# Designing a minibinder for a Streptomyces AraC/XylS-type protein

One histidine, near the end of a target helix, meets the starting binder through both its backbone and its ring. The target is an HTH araC/xylS-type domain-containing protein from Streptomyces, and the binder is a 67-residue miniprotein.

Target sequence: MLTLLATAVTRAVPGPTPSAVGGPTTGDRALVAAAREAITAEHPASTTLVSLAELLGASPFRLSRAFPRELGVSVTHYRHRVRIGRALDRLEAGETSLSTLAADLGYADQAHLTCTLRQHLGHTPTALRRLLTRRTHGGSVER

Starting binder: SPSADDLSPAEIESIVARAREIFDRYEASGRAGPNAPRLAEAKRLLDQPRTQENLRKLVRAAAFFHQ

Here is the predicted structure of the unmutated complex.
């Protein structure tokens, strides 16, 4: 009969196994690592706890508990921190449309972005762009 | 000059002062723990030359440690 499919013997383990990860709490650590990766990559599903948990095949409850246990901050706090970092990336790259920046990063509007940066960093988006993009050669054409 | 030439000394001082405030508040919160080495590294930036790159690093460290 078809003994050739027995060649799948070397692949008897269909999915993630305890041995593949090698740690005692690997399920939650793997979940949190995947969540962190999705947030950092700005995966569309990472914008809410529920959609992020669905992406990762976990309950929102499990994710909301495991994440702060592993990283010391909530999913919400971590997502906001990454979003502020992305705002700084765009400002450093010379983004001049604050309304576009706010919309792209999921702020309600330009005023919300401005208030957030002032509250967190003590500076406006315009001041931060000036700090981050200015070089000794101010001869760059406008962007 | 290698520093952020378009910034006044007062503006540069404001950036440094804000970052120091954030690091000090974070340290005082007692939450450093596993982040203690990263916080120490961030504090060393306060003593670096005020180049645009170092100010960029300083602002980004402040964003990380803000509570």
């Amino acid at each position: 009969m078809l003994t050739l499919l027995a060649t799948a013997v070397t692949r008897a383990v269909p999915g993630p196994t305890p041995s593949a990860v090698g740690g005692p709490t690997t399920g939650d650590r793997a979940l949190v690592a995947a969540a962190r990766e999705a947030i950092t990559a700005e995966h569309p599903a990472s914008t809410t706890l529920v959609s992020l948990a669905e992406l990762l095949g976990a309950s929102p409850f499990r994710l909301s508990r495991a994440f702060p246990r592993e990283l010391g901050v909530s999913v919400t706090h971590y997502r906001h921190r990454v979003r502020i970092g992305r705002a700084l990336d765009r400002l450093e790259a010379g983004e001049t449309s604050l309304s576009t920046l706010a919309a792209d990063l999921g702020y309600a509007d330009q005023a919300h972005l401005t208030c957030t940066l002032r509250q967190h960093l003590g500076h406006t988006p315009t001041a931060l762009r000036r700090l981050l993009t200015r070089r000794t050669h101010g001869g760059s054409v406008e962007r | 000059s290698p520093s952020a030439d378009d910034l006044s000394p007062a503006e540069i001082e404001s950036i440094v002062a804000r970052a120091r405030e954030i690091f000090d508040r974070y340290e005082a919160s007692g939450r450093a723990g596993p982040n203690a080495p990263r916080l120490a590294e961030a504090k060393r930036l306060l003593d670096q030359p005020r180049t645009q790159e170092n100010l960029r690093k300083l602002v980004r460290a402040a964003a990380f440690f803000h509570q």

All structures, and all judgments of whether binding rises, falls or holds, are computed rather than measured.

That histidine is target His120. Nearby lie the target's nonpolar Leu121 and Leu131, acidic Asp89 and Glu92, and several arginines. The binder approaches mainly with helices 1 and 3.

Every substitution is in the binder, and residues numbered above 67 belong to the target. Each trial modifies the reference, the best design so far, and is compared with it.

## Trial 1: Arg60Leu

Arg60Leu, in helix 3, is predicted to weaken binding greatly. The arginine forms salt bridges with target Asp89 and Glu92, and packs against Leu88 while hydrogen-bonding to its backbone. With leucine, no reliable complex emerges, probably because a hydrocarbon side chain cannot satisfy these polar partners. Arg60 stays.

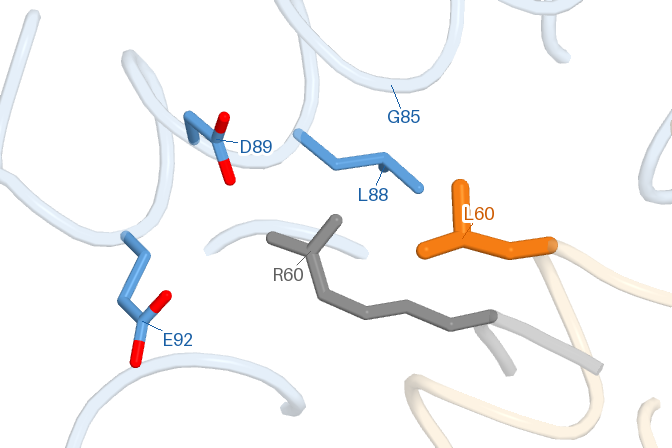
Arg60Leu near target Leu88, Asp89 and Glu92, with the old side chain gray, the new one orange and target residues blue. Each close-up shows one of several predicted models, with close polar atoms joined by dashes; the text goes by what most predictions agree on, which may be fewer bonds.

## Trial 2: Glu11Asp and Ala62Arg

With Glu11Asp in helix 1 and Ala62Arg in helix 3, the design is far less likely to bind, by the model. Glu11 originally pairs with target Arg130, and Ala62 grazes Leu121. The variant has no dependable placement. Aspartate may fall short, or arginine may bring unwelcome charge beside the leucine. Neither is kept.

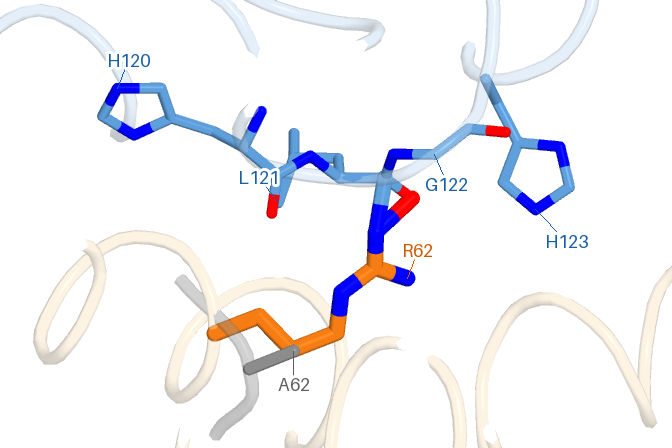
Ala62Arg beside target His120, Leu121 and His123.

## Trial 3: Leu7Met, Gln52Trp and Phe64Trp

Leu7Met, in the N-terminal loop, with Gln52Trp and Phe64Trp in helix 3, is predicted to weaken binding. Met7 still contacts target Leu131 and adds Arg134, while Trp64 preserves the Arg81 contacts. Trp52 rests against Arg134 but loses glutamine's hydrogen bond to that backbone and its packing on Arg135, a plausible cost. All three are dropped.

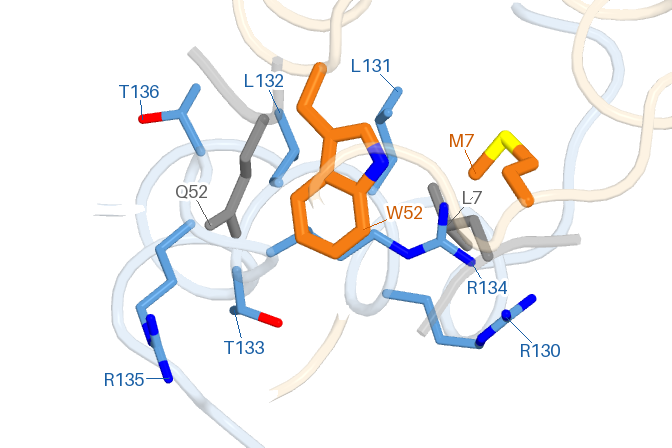
Gln52Trp and Leu7Met along target residues Arg130 to Thr136.

## Trial 4: Gln52Trp and Phe64Tyr

Pairing Gln52Trp with Phe64Tyr lowers the modelled likelihood of binding. Trp52 lies against target Leu131 and Arg134, again without the hydrogen bond, and Tyr64 only brushes Arg81. Tryptophan at 52 is the shared suspect, although it is not tested alone. The reference stands.

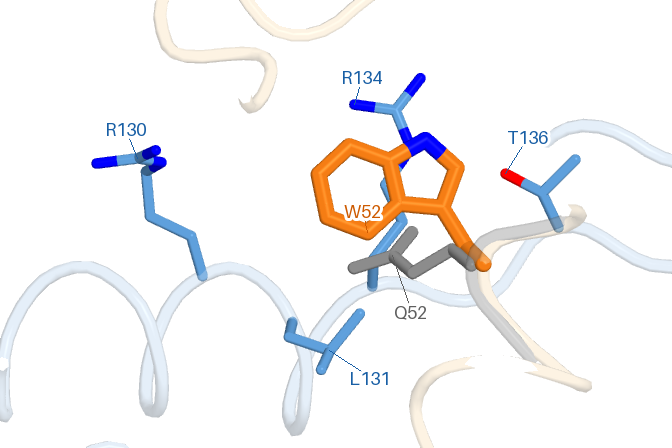
Gln52Trp near target Leu131 and Arg134, with the old binder overlaid on the new pose.

## Trial 5: Asp5Glu and Ala63Met

Asp5Glu, in the N-terminal loop, and Ala63Met, in helix 3, are together predicted to weaken binding. Glu5 reaches target Arg130, where aspartate has no lasting contact. Ala63 sits against Leu121, whereas methionine meets Arg81 and Ile84, and the binder shifts. This suggests limited room at 63. Both are discarded.

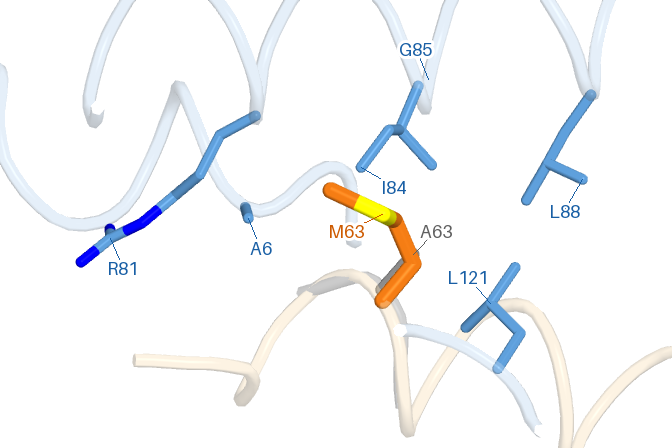
Ala63Met among target Arg81, Ile84 and Leu121, with the old binder overlaid on the new pose.

## Trial 6: Asp6Glu and Phe64Tyr

Asp6Glu, in the N-terminal loop, combined with Phe64Tyr, is predicted to strengthen binding. Locally, contacts decline: residue 6 loses its backbone hydrogen bond to target Arg130, and residue 64 keeps its own to Arg81 but loses packing.

Elsewhere, binder Gln52 gains a hydrogen bond to the Arg130 backbone, and Arg56 to the backbones of Leu131 and Leu132. Better seating of helix 3 may explain the gain. This variant becomes the reference.

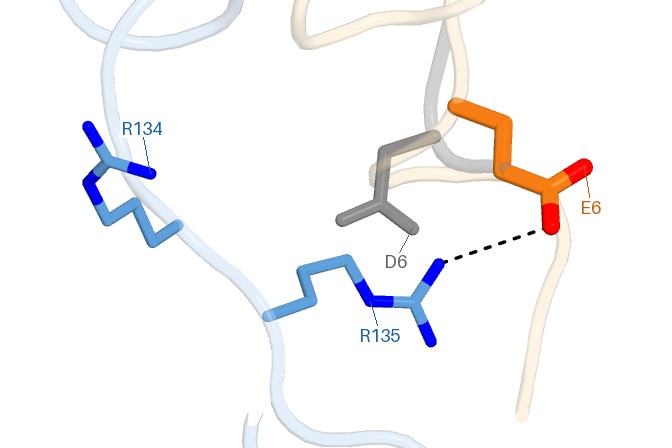
Asp6Glu with target Arg134 and Arg135.

## Trial 7: His66Ala

His66Ala, in the C-terminal loop, makes binding more likely, by the model. Histidine packs against target His120 and hydrogen-bonds to it, while alanine keeps only the packing. The contacts do not explain the improvement, but they suggest that this hydrogen bond is dispensable. Ala66 is carried forward.

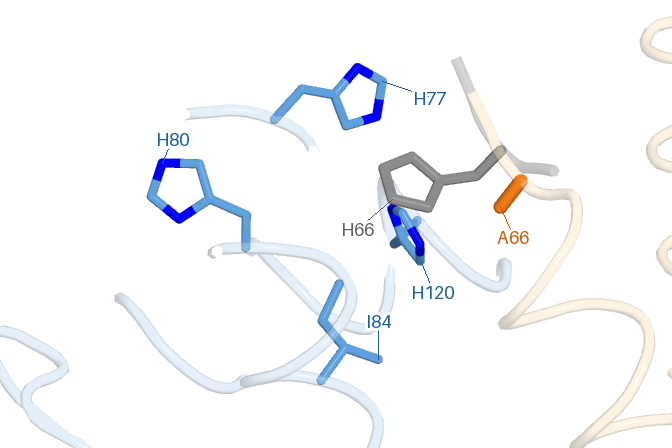
His66Ala near target His77, Ile84 and His120.

## Trial 8: Glu11Met, Ile15Val and Ala66Tyr

Glu11Met and Ile15Val in helix 1, together with Ala66Tyr, are predicted to strengthen binding. Residue 11 trades its salt bridge with target Arg130 for packing against His123 and Ala127. The smaller Val15 keeps His123 but loses Leu131, and Tyr66 still rests on His120.

Binder Gln52 gains a hydrogen bond to the Thr133 backbone and Val59 meets Leu128, while Arg56 releases Leu131. Burying nonpolar surface can outweigh an exposed salt bridge, but no single substitution can claim the gain. All three enter the reference.

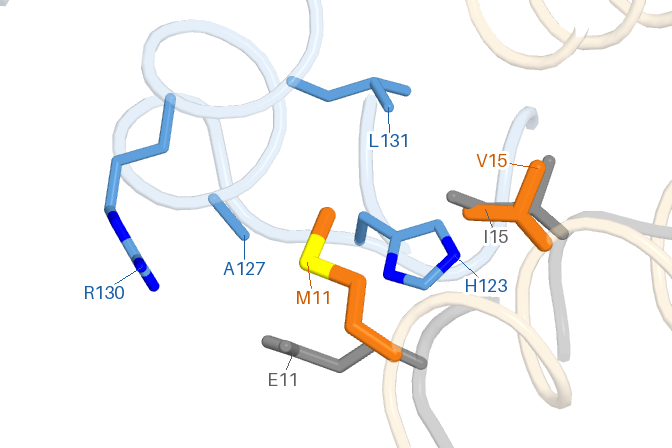
Glu11Met and Ile15Val facing target His123, Ala127, Arg130 and Leu131.

## Trial 9: Pro2Asp, Glu6Trp and Pro34Lys

The loop substitutions Pro2Asp, Glu6Trp and Pro34Lys leave predicted binding about the same. None of the original residues holds the target steadily. Trp6 now lies against Arg130 and Leu131, Lys34 skims Glu70, and Asp2 stays free. Binder Gln52 loses its bond to Arg130, perhaps offsetting the added packing. None is adopted.

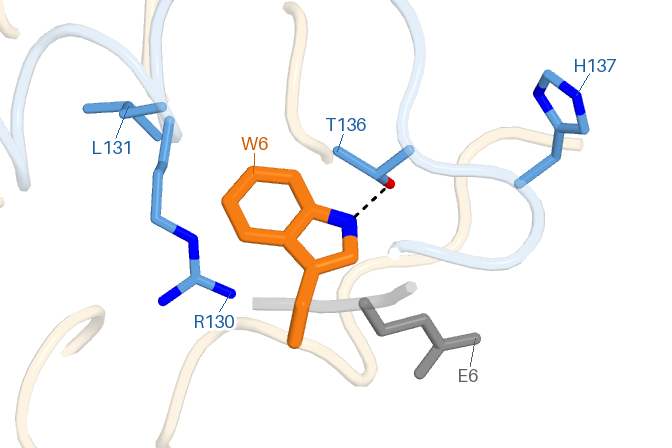
Glu6Trp near target Arg130, Leu131 and Thr136.

## Trial 10: Tyr64Phe

Reverting with Tyr64Phe scarcely changes the modelled likelihood of binding. Both rings pack against target Arg81, and both residues hydrogen-bond to it through their backbone, though binder Gln52 loses its bond to Arg130. The hydroxyl appears unnecessary here. Tyr64 remains.

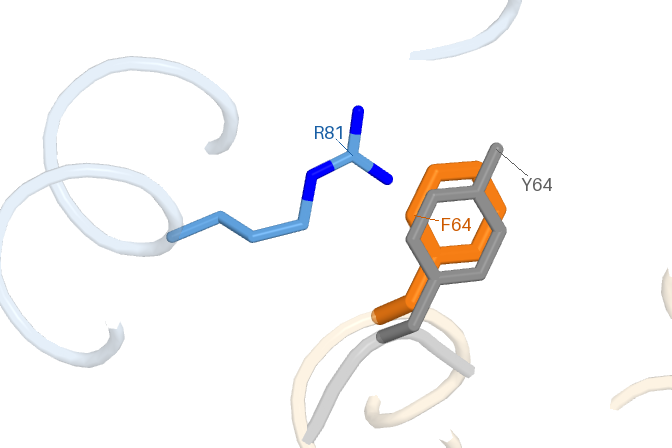
Tyr64Phe against target Arg81.

## Trial 11: Ala10Glu, Arg60Tyr and Tyr64Phe

Ala10Glu in helix 1, with Arg60Tyr and Tyr64Phe, is predicted to preserve binding. Residue 10 stays clear of the target, and Phe64 keeps the Arg81 contacts. Tyr60 replaces the salt bridges to Asp89 and Glu92 with hydrogen bonds and packs against Leu88 and Leu132. Unlike leucine, it offers the acids a donor, which probably explains the tolerance. The reference is unchanged.

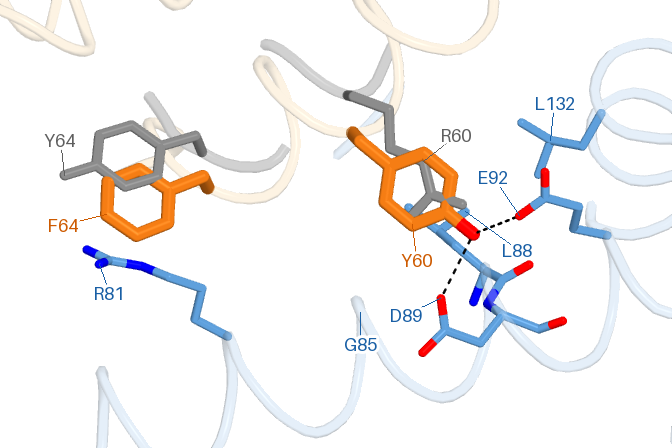
Arg60Tyr and Tyr64Phe with target Arg81, Leu88, Asp89 and Glu92.

## Trial 12: Glu6Thr, Ala63Ser and Tyr64Asp

With Glu6Thr, Ala63Ser and Tyr64Asp, the model finds binding less likely. Residue 6 remains free, and Ser63 still touches target Leu121, though with a polar side chain. Asp64 keeps the backbone hydrogen bond to Arg81 but neither packs against it nor forms a salt bridge. Binder Val15 gains Leu131, while Val59 loses Leu128. Reduced nonpolar contact along helix 3 is a plausible cause. The set is rejected.

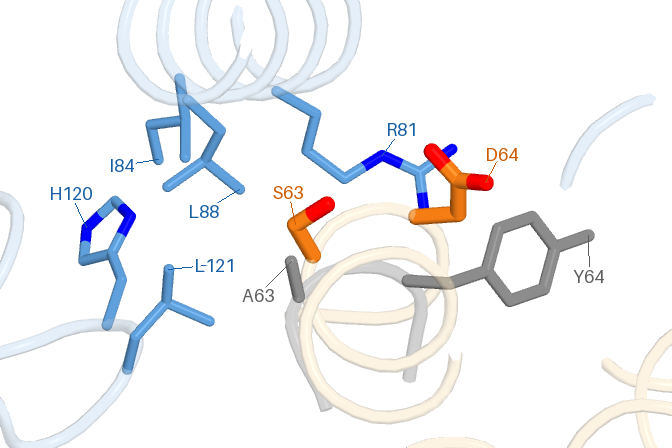
Ala63Ser and Tyr64Asp near target Arg81, Ile84 and Leu121.

## Trial 13: Gln52Lys and Ala62Ile

Predicted binding holds steady with Gln52Lys and Ala62Ile. Lysine, another flexible donor, keeps glutamine's hydrogen bonds to the target backbone at Arg130 and Thr133, and packs against Leu131 instead of bonding to it. Ile62 makes fuller contact with Leu121 than alanine does, but binder Arg18 loses that contact, so the changes may cancel. Neither is retained.

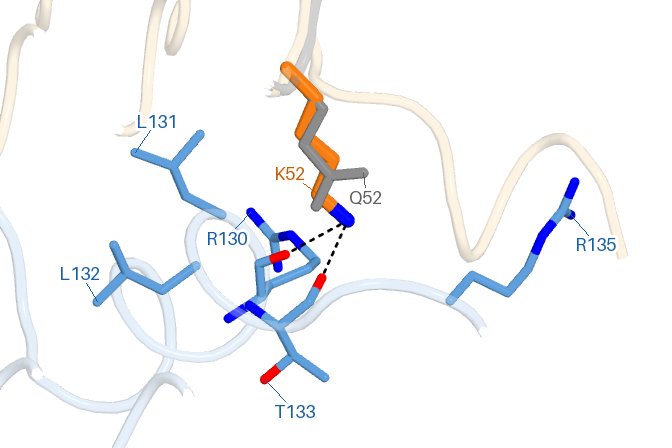
Gln52Lys beside target Arg130, Leu131 and Thr133.

## Trial 14: Arg60Tyr

Alone, Arg60Tyr leaves the design about as likely to bind, by the model. Tyrosine again hydrogen-bonds to target Asp89 and Glu92, and binder Arg56 picks up a salt bridge with Glu92. Position 60 seems to need polar bonding more than charge, perhaps helped by this neighbor. Arg60 stays.

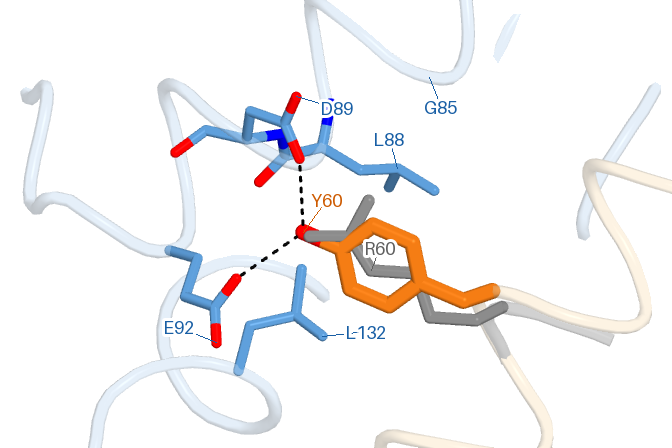
Arg60Tyr among target Leu88, Asp89, Glu92 and Leu132.

## Trial 15: Leu55Trp and Val59Ile

Leu55Trp and Val59Ile, both in helix 3, are predicted to weaken binding sharply. Both keep their packing on the target's leucines; Trp55 adds a hydrogen bond to the Leu131 backbone, and Ile59 reaches Leu132. However, the binder shifts, and its Gln52 loses the bonds to Arg130 and Thr133. The extra bulk probably unseats the helix. Both are dropped.

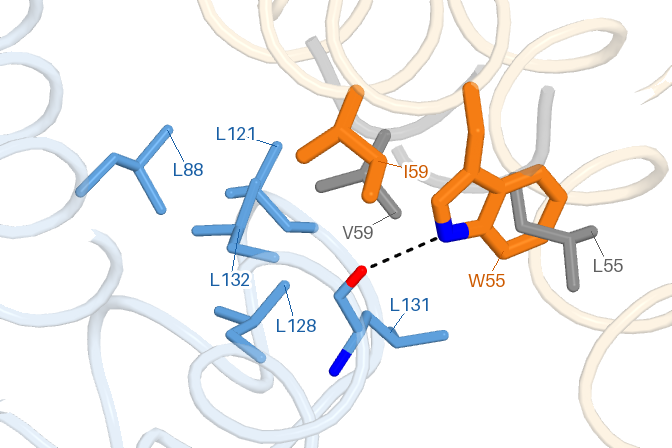
Leu55Trp and Val59Ile against target Leu128, Leu131 and Leu132.

## Trial 16: Glu6Arg and Ile22Phe

Glu6Arg, with Ile22Phe in helix 1, makes binding far less likely, by the model. In the reference, Glu6 has no stable partner and Ile22 just reaches target His120. The variant cannot be placed reliably. Repulsion from target arginines or crowding by the new ring are possible causes. Neither substitution is kept.

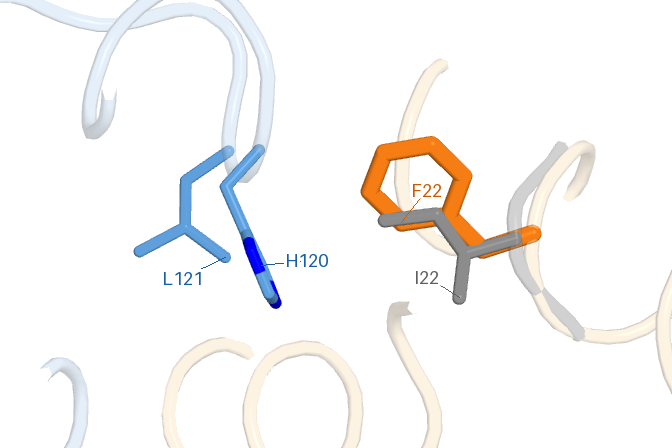
Ile22Phe near target His120 and Leu121, with the variant overlaid on the earlier design's pose.

## Trial 17: Tyr66Arg

Tyr66Arg is predicted to weaken binding. Both residues pack against target His120, so the contacts offer no explanation. Since alanine and tyrosine appear in improved designs, positive charge may be the difficulty. Tyr66 is retained.

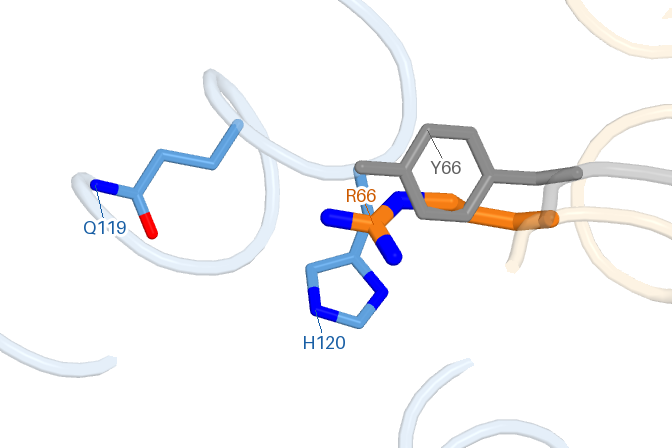
Tyr66Arg beside target Gln119 and His120.

## The final design

The best design comes from trial 8 and carries Asp6Glu, Glu11Met, Ile15Val, Phe64Tyr and His66Tyr. By the model, it is far more likely to bind than the starting design, and its interface is confidently predicted.

Final binder: SPSADELSPAMIESVVARAREIFDRYEASGRAGPNAPRLAEAKRLLDQPRTQENLRKLVRAAAYFYQ

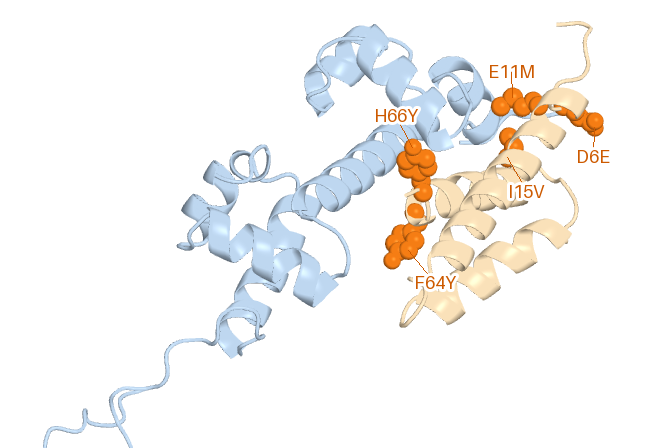
The final complex, with the target pale blue, the binder pale orange and side chains that differ from the start as orange spheres.

## What the target wants from a binder

The predictions favor a nonpolar center of modest side chains. Binder Leu7, Leu55, Val59 and Ala63 cover target Leu131, Leu128 and Leu121, while Met11 and Val15 meet His123.

Around this center, they favor hydrogen-bond donors. Position 60 takes arginine or tyrosine for target Asp89 and Glu92, and position 52 takes glutamine or lysine for the backbone from Arg130 to Thr133. Binder Arg18 and Arg56 also bond to target backbone, though neither is varied. Position 64 suits phenylalanine or tyrosine against Arg81, and position 66 an uncharged residue such as alanine or tyrosine against His120.

The clearest things to avoid are leucine at 60 and arginine at 66, each tested alone. From combined substitutions, the predictions also caution against extra bulk at 22, 55, 59 and 63, tryptophan at 52, aspartate at 11 or 64, and arginine at 6 or 62.